# Mutating a minibinder against LptC

The target is the LPS export ABC transporter periplasmic protein LptC from *Prosthecochloris*.

Target sequence: MQFVGENAPVQESWDITITLDSRGRSRIELKAAHLSEYRDDKSITRELDGGVEAVFSDSSGVTTATIHAEKGTIHPNGDLEAFNDVILTSADRTVIKTSYIKRFASTSRLWTDRYIVIEKPSETIRGYGLESDDALKNYTIFKASGEAELKP

Starting binder sequence: GIELRLKVKDDEVKLRAKNLDTGETIRLTLSGDYELDIRVEDGALKIFFKADGPVKVNPPFPDDPDVIDLTPLAEEFGDGFRLKIRFKSDDN

Predicted structure:
């Protein structure tokens, strides 16, 4: 669909894969059905849609987390955002569902101020706001409630 | 069996629960105004919580003399064990 508007992309690509390295410390592989690039002065913003998958790996190449969403943005400074039906899954089977998540390139940390649901085999936690490492090992939730169970 | 340990200090409670047979461990820190409800039902340890401050999931748990080991009480009462802790501050 062609929209009549002011901001047309300078380039579009389909079925893309983008690899981002965090100075040898971690690797992010992004896949999306469609990519639009927008130029503003000397910077390029990349908009992803049609389904987005991000795979996070540590320095040894081991997958630590995955993110699925409907849309995403890659900012010129390396910050990443994911929108709509966001599902994060960690290697230890933690599943986080939210409408929005951001990763800061400078700290490699994940953040949201939206409602979240966290599901683990023995725990369910709900809240508003999350701060976490990008492997979902240690995290803080705000205005949270939840339940956990240790079976016999 | 189930190991159950708490550390309570003002508007913060730290919890560690562990299934000694499987090694499964739950660690939580609740901050601010909170409710923590722990009970044993059908041999399972069930934990319900709510907090208006930060809730840390899987934080380190302290090893100091202020830690309260509730394992003997949980073993003694079994399915009758229940513990409820609540904190509320006037200066929220």
């Amino acid at each position: 669909m062609q929209f009549v508007g002011e901001n047309a992309p300078v380039q579009e690509s389909w079925d893309i894969t983008i690899t981002l390295d965090s100075r040898g410390r971690s690797r992010i592989e992004l896949k999306a059905a469609h990519l639009s690039e927008y130029r503003d002065d000397k910077s390029i913003t990349r908009e992803l849609d049609g389904g987005v998958e991000a795979v996070f790996s540590d320095s040894s190449g081991v997958t630590t987390a995955t993110i699925h969403a409907e849309k995403g943005t890659i900012h010129p400074n390396g910050d990443l955002e994911a929108f709509n039906d966001v599902i994060l899954t960690s290697a230890d089977r933690t599943v986080i569902k939210t409408s929005y998540i951001k990763r800061f390139a400078s700290t490699s940390r994940l953040w949201t101020d939206r409602y979240i649901v966290i599901e683990k085999p023995s725990e369910t936690i709900r809240g508003y706001g999350l701060e976490s490492d990008d492997a979902l090992k240690n995290y803080t939730i705000f205005k949270a409630s939840g339940e956990a169970e240790l079976k016999p | 069996g189930i190991e159950l340990r708490l550390k309570v200090k003002d508007d913060e409670v730290k919890l560690r629960a562990k299934n000694l047979d499987t090694g499964e461990t739950i660690r939580l820190t609740l901050s601010g105004d909170y409710e923590l409800d722990i009970r044993v039902e059908d041999g399972a340890l069930k934990i319900f919580f709510k907090a208006d401050g930060p809730v840390k999931v899987n934080p380190p748990f302290p090893d100091d003399p202020d830690v309260i080991d509730l394992t003997p009480l949980a073993e003694e009462f079994g399915d009758g064990f229940r513990l409820k802790i609540r904190f509320k501050s006037d200066d929220n």

All structures and effects on binding described here are computed predictions, not measurements.

## Round 1

Q: What does p.Phe49His/p.Ala51Gln, in strand 5, do to the starting binder?

A: It is predicted to diminish binding, so the start remains the running best. His49 keeps phenylalanine's contacts and Gln51 adds a hydrogen bond to the backbone of target Ala144. However, binder Val55 shifts its packing from target Ala144 to Ile141, and binder Val57 loses target Ile125. Disturbed hydrophobic packing may outweigh the new bond.

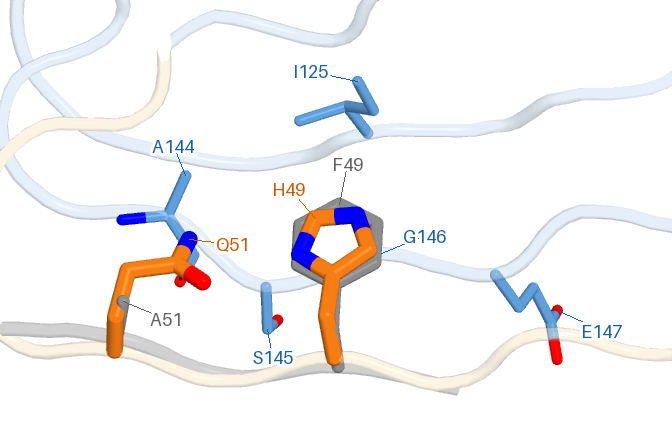
Mutations p.Phe49His/p.Ala51Gln, old side chains gray and new orange, with target residues including Ile125 and Ala144 in blue. The close-ups each come from a single predicted structure, whose polar contacts are dashed; a bond that most other predictions lack is treated as absent in the text.

## Round 2

Q: How does the binder fare with p.Glu12Lys/p.Glu24His/p.Lys50Gln?

A: It is superior by the score and becomes the running best. In strand 3, His24 loses glutamate's hydrogen bond to target Ser122 but stays against Leu150. Gln50, like lysine, meets target Ser145, while position 12 makes no lasting contact either way. Altered charge may help, but no single mutation can be credited.

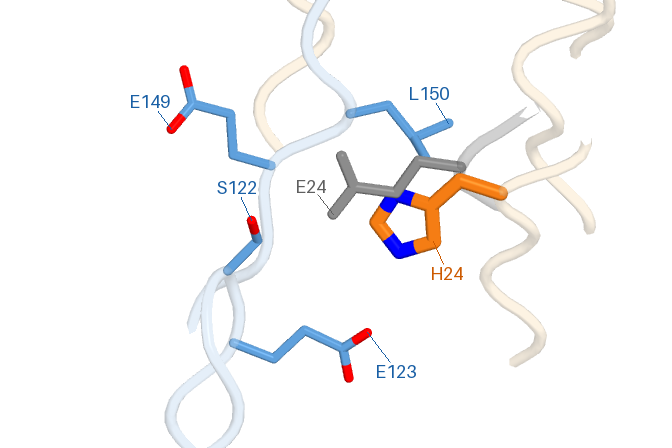
Mutation p.Glu24His beside target Ser122 and Leu150.

## Round 3

Q: What follows from p.Asp42Tyr/p.Gly53Ile/p.Val57Ile?

A: Predicted binding diminishes sharply, and the set is dropped. Beforehand, binder Asp42 grazes target Pro152, binder Gly53 skims target Ile141 through Lys143, and binder Val57 pairs with target Tyr139. The variant cannot be placed reliably, so crowding by larger side chains is only a guess.

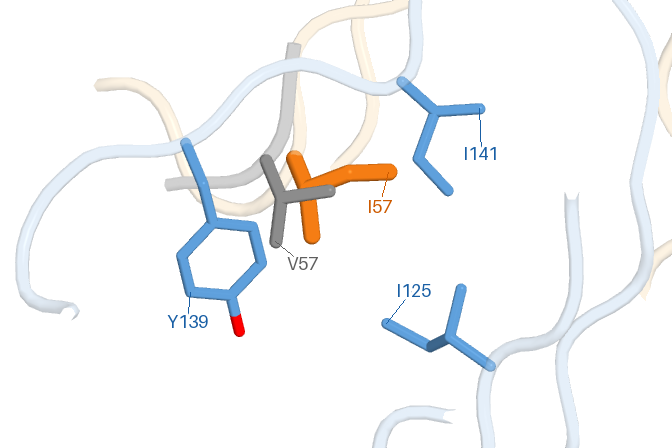
Mutation p.Val57Ile with target Ile125, Tyr139 and Ile141.

## Round 4

Q: What about p.Ile26Leu/p.Lys46Arg, in binder strands 3 and 5?

A: The pair is inferior by the score and is left behind. Position 26 trades target Leu150 for Glu123, while Arg46 stays on target Glu149. Binder Ala44 gains target Lys151, but binder Leu45 stops packing against Leu150. Poorer burial of that target leucine plausibly explains the decline.

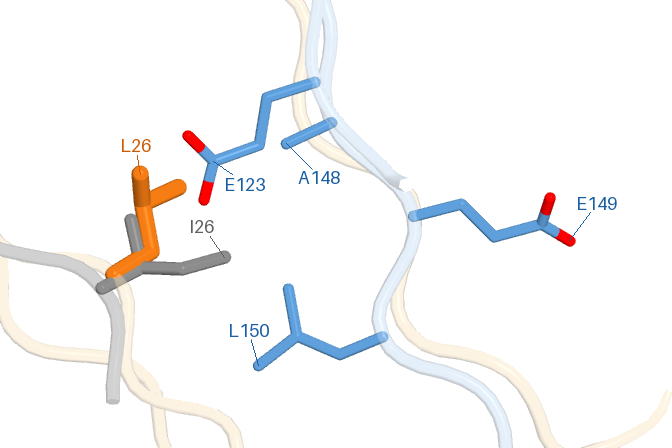
Mutation p.Ile26Leu near target Glu123 and Leu150.

## Round 5

Q: How does p.Ala44Met, in binder strand 5, compare?

A: It is predicted to diminish binding, so alanine stays. Alanine rests against target Glu149, whereas methionine only brushes Glu149, Leu150 and Pro152. The long, flexible side chain apparently finds no pocket to settle into.

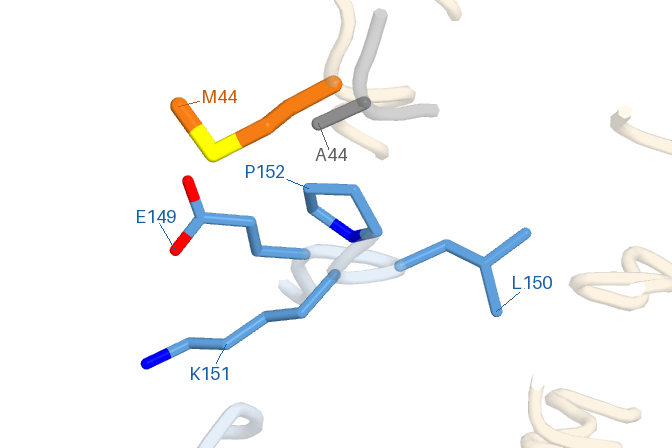
Mutation p.Ala44Met alongside target Glu149 through Pro152.

## Round 6

Q: What is the effect of p.Pro54Ala in binder strand 6?

A: The mutation is predicted to boost binding and joins the running best. Both residues lie against target Phe142, but binder Gly53 now forms a backbone hydrogen bond with target Lys143, and binder Phe49 reaches target Glu147. Proline's ring restricts the backbone, so removing it may let the strands pair more fully.

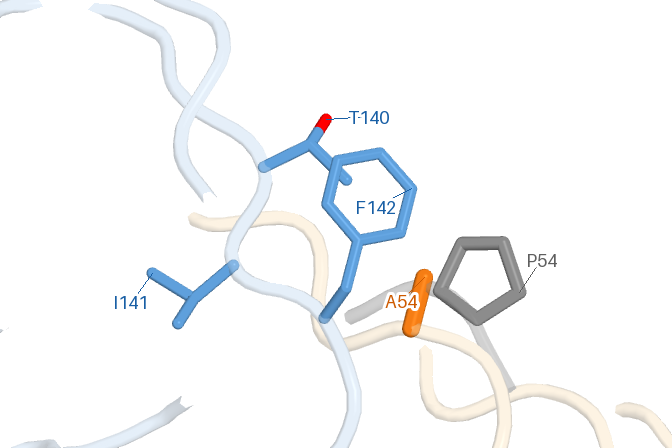
Mutation p.Pro54Ala with target Thr140, Ile141 and Phe142.

## Round 7

Q: Where does p.Phe48Arg leave the binder?

A: About level by the score, and phenylalanine is retained. Its ring leans from strand 5 onto target Glu147, while arginine hardly reaches Gly146 or Glu147. Placing opposite charges near each other does not guarantee a salt bridge.

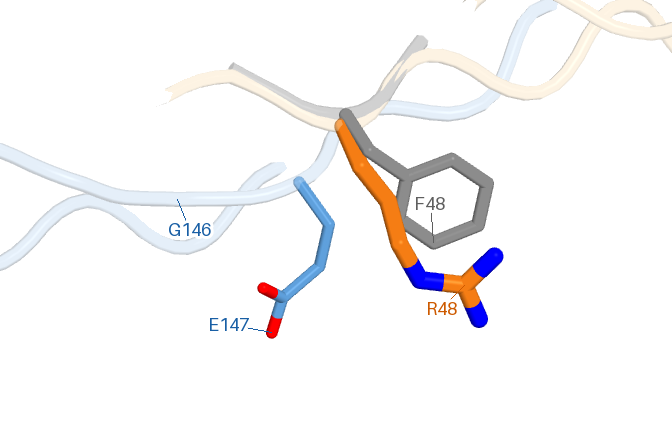
Mutation p.Phe48Arg beside target Gly146 and Glu147.

## Round 8

Q: What happens with p.Phe49Tyr/p.Ala54Val/p.Val57Leu?

A: The variant is far inferior by the score and is discarded. Binder Tyr49 keeps its backbone bond to target Gly146 but loses Ile125 and Glu147. Binder Val54 adds target Thr140, and binder Leu57 adds target Ile125 and Ile141. Tyrosine's hydroxyl may suit the nonpolar patch poorly, though extra bulk in strand 6 could also be responsible.

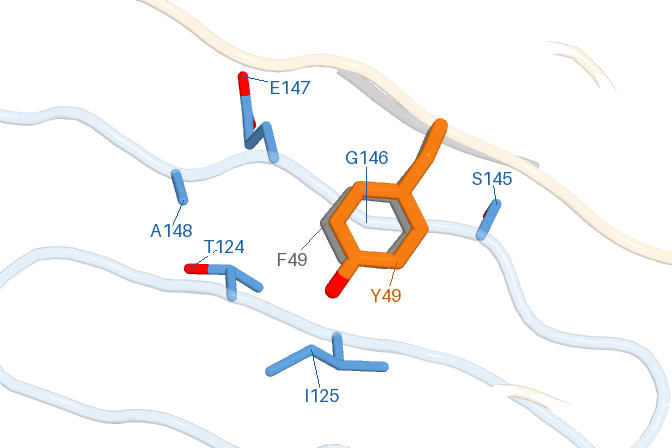
Mutation p.Phe49Tyr with target Ile125, Gly146 and Glu147.

## Round 9

Q: What does p.Leu15Ile/p.Leu83Lys, in binder strands 2 and 7, do?

A: It is superior by the score, and both mutations carry forward. Neither position steadily touches the target before or after, so the contacts do not explain the gain.

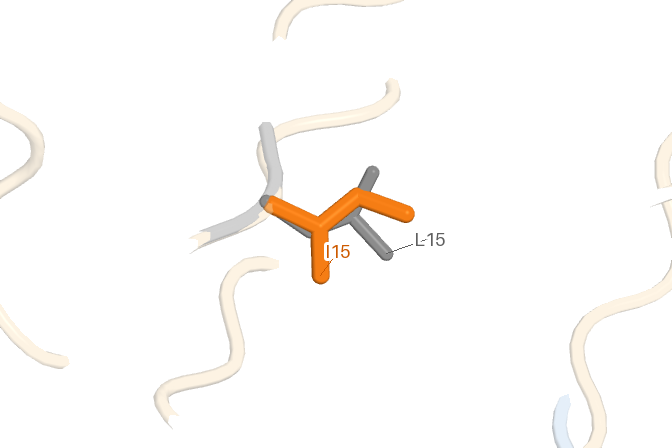
Mutation p.Leu15Ile, with no target residue near enough to draw.

## Round 10

Q: How does p.Lys18His, in binder strand 2, perform?

A: Predicted binding is essentially unchanged, and lysine stays. Either side chain merely grazes target Leu150, which suggests a peripheral position.

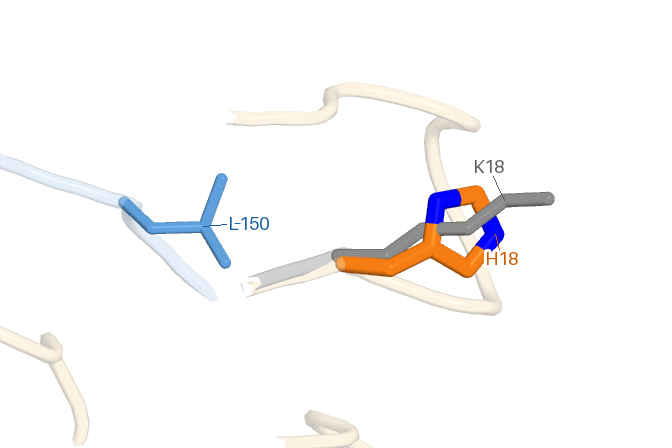
Mutation p.Lys18His near target Leu150.

## Round 11

Q: What comes of p.Phe49His/p.Gln50Lys?

A: The pair is predicted to diminish binding greatly and is not kept. In the running best, Phe49 covers target Ile125 and Ser145 through Glu147, and Gln50 meets target Ser145. The variant has no dependable placement. Polar histidine, also present in round 1, is a reasonable suspect, but neither round isolates it.

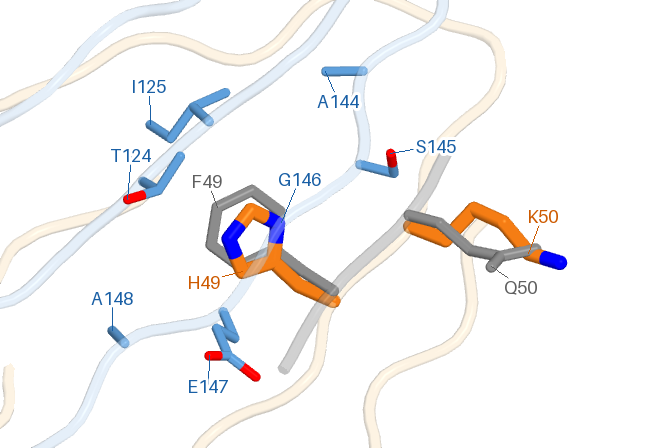
Mutations p.Phe49His/p.Gln50Lys with target Ile125 and Ala144 through Ala148.

## Round 12

Q: And p.Lys14Gln, in binder strand 2?

A: The score hardly moves, so the running best stands. Neither residue has a persistent target contact, and the lost charge seems unimportant.

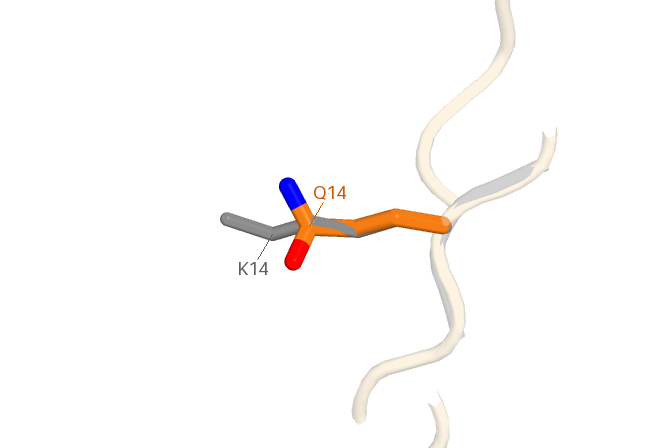
Mutation p.Lys14Gln, with no target residue within drawing range.

## Round 13

Q: How does the binder respond to p.Ala17Leu/p.Leu45Ile?

A: It is comparable by the score, and neither mutation is adopted. Binder Leu17 presses on target Leu150, which alanine only skims, while binder Ile45 keeps the backbone bond there but loses the packing. Binder Ile2 gains target Lys151 and Pro152, and binder Ala44 also reaches Lys151. Gains and losses may cancel.

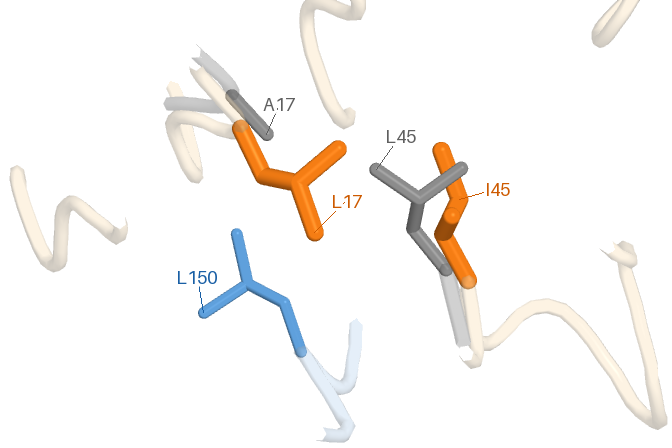
Mutations p.Ala17Leu/p.Leu45Ile around target Leu150.

## Round 14

Q: What results from p.Leu45Lys/p.Phe49Ile in binder strand 5?

A: Binding is predicted to diminish steeply, and the pair is set aside. Lys45 retains leucine's contacts with target Leu150 but brings a charge near that nonpolar residue. Ile49 holds target Gly146 yet loses Ile125, Ser145 and Glu147. Both backbone bonds survive, suggesting that strand pairing needs suitable side chains too.

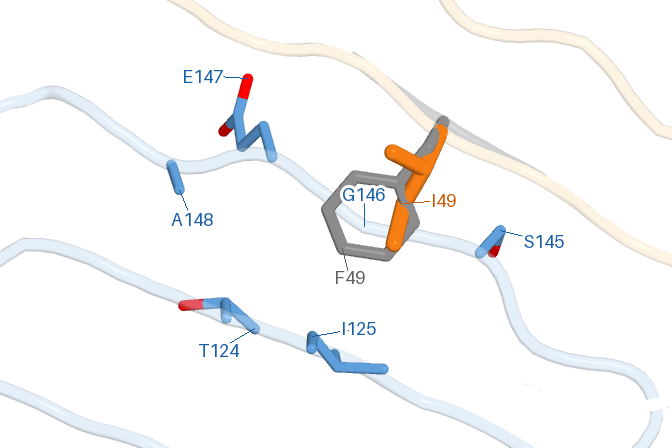
Mutation p.Phe49Ile with target Ile125 and Ser145 through Ala148.

## Round 15

Q: What does p.Gly43Val/p.Asn58Tyr do in the binder's loops?

A: By the score it is far inferior, leaving the running best in place. Binder Gly43 lightly touches target Pro152, and binder Asn58 bonds through its backbone to target Asn138. No trustworthy arrangement emerges for the variant. Glycine and asparagine both allow unusual backbone angles, which these loops may need.

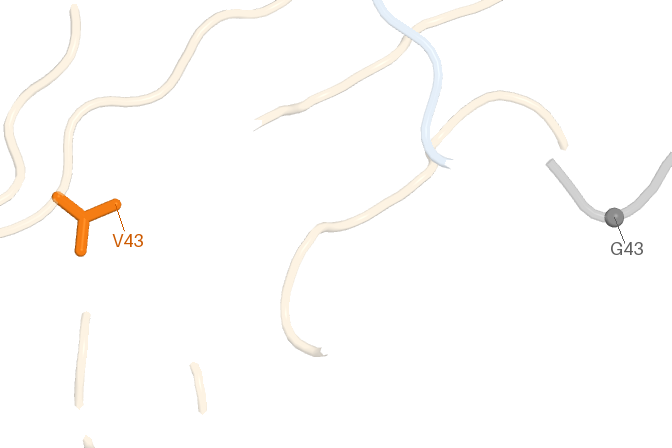
Mutation p.Gly43Val overlaid on the earlier design's pose, with no target residue close enough to show.

## Round 16

Q: How does p.Ile47Tyr/p.Val57Tyr, in binder strands 5 and 6, turn out?

A: It is predicted to diminish binding strongly and is dropped. Both backbone bonds persist, Tyr47 adds packing against target Ala148, and Tyr57 gains target Lys120 and a hydrogen bond to Glu123. Binder Ile26 also reaches Glu123. However, binder Leu45 loses its packing on target Leu150, and binder Phe49 exchanges target Glu147 for Ala144. The large rings may displace more useful contacts.

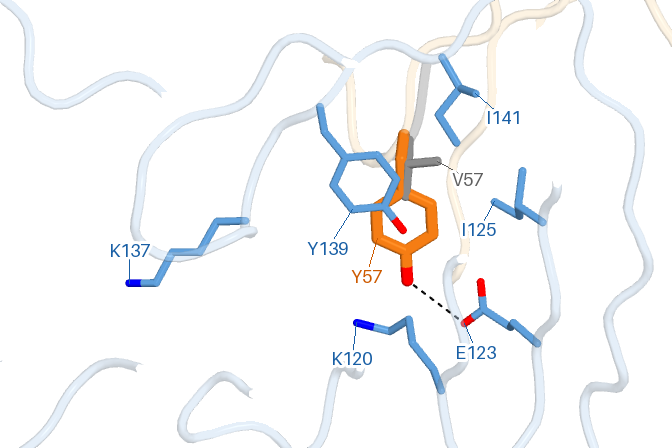
Mutation p.Val57Tyr among target Lys120, Glu123 and Tyr139.

## The overall best design

The round 9 design is the overall best, far superior to the start by the score. It carries p.Glu12Lys/p.Leu15Ile/p.Glu24His/p.Lys50Gln/p.Pro54Ala/p.Leu83Lys.

Final sequence: GIELRLKVKDDKVKIRAKNLDTGHTIRLTLSGDYELDIRVEDGALKIFFQADGAVKVNPPFPDDPDVIDLTPLAEEFGDGFRKKIRFKSDDN

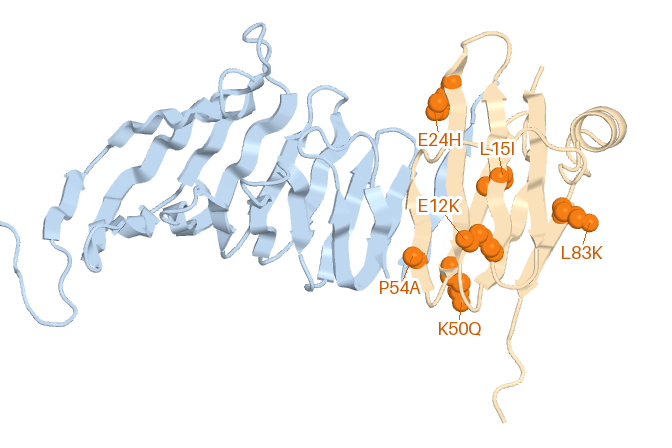
The final complex, with the target pale blue, the binder pale orange and side chains that differ from the start as orange spheres.

## What this target wants from a binder

The predictions favor backbone pairing between binder strands 5 and 6 and the target stretch from Tyr139 to Leu150. Binder positions 45, 47, 49, 51, 53, 55 and 57 supply the hydrogen bonds. Single mutations support alanine over proline at 54 and over methionine at 44, while 48 tolerates arginine.

Two largely nonpolar patches appear to secure this pairing. Binder Phe49 lies on target Ile125 and Ser145 through Glu147, and binder Ile2, Asn19, His24, Ile26 and Leu45 surround target Leu150.

The predictions also favor keeping the binder's phenylalanine at 49, aliphatic side chains at 26, 45 and 47, valine at 57 and glycines at 43 and 53. They discourage charge at 45 and added bulk at 47, 57 or 58, although these preferences all come from combined mutations and are less certain individually.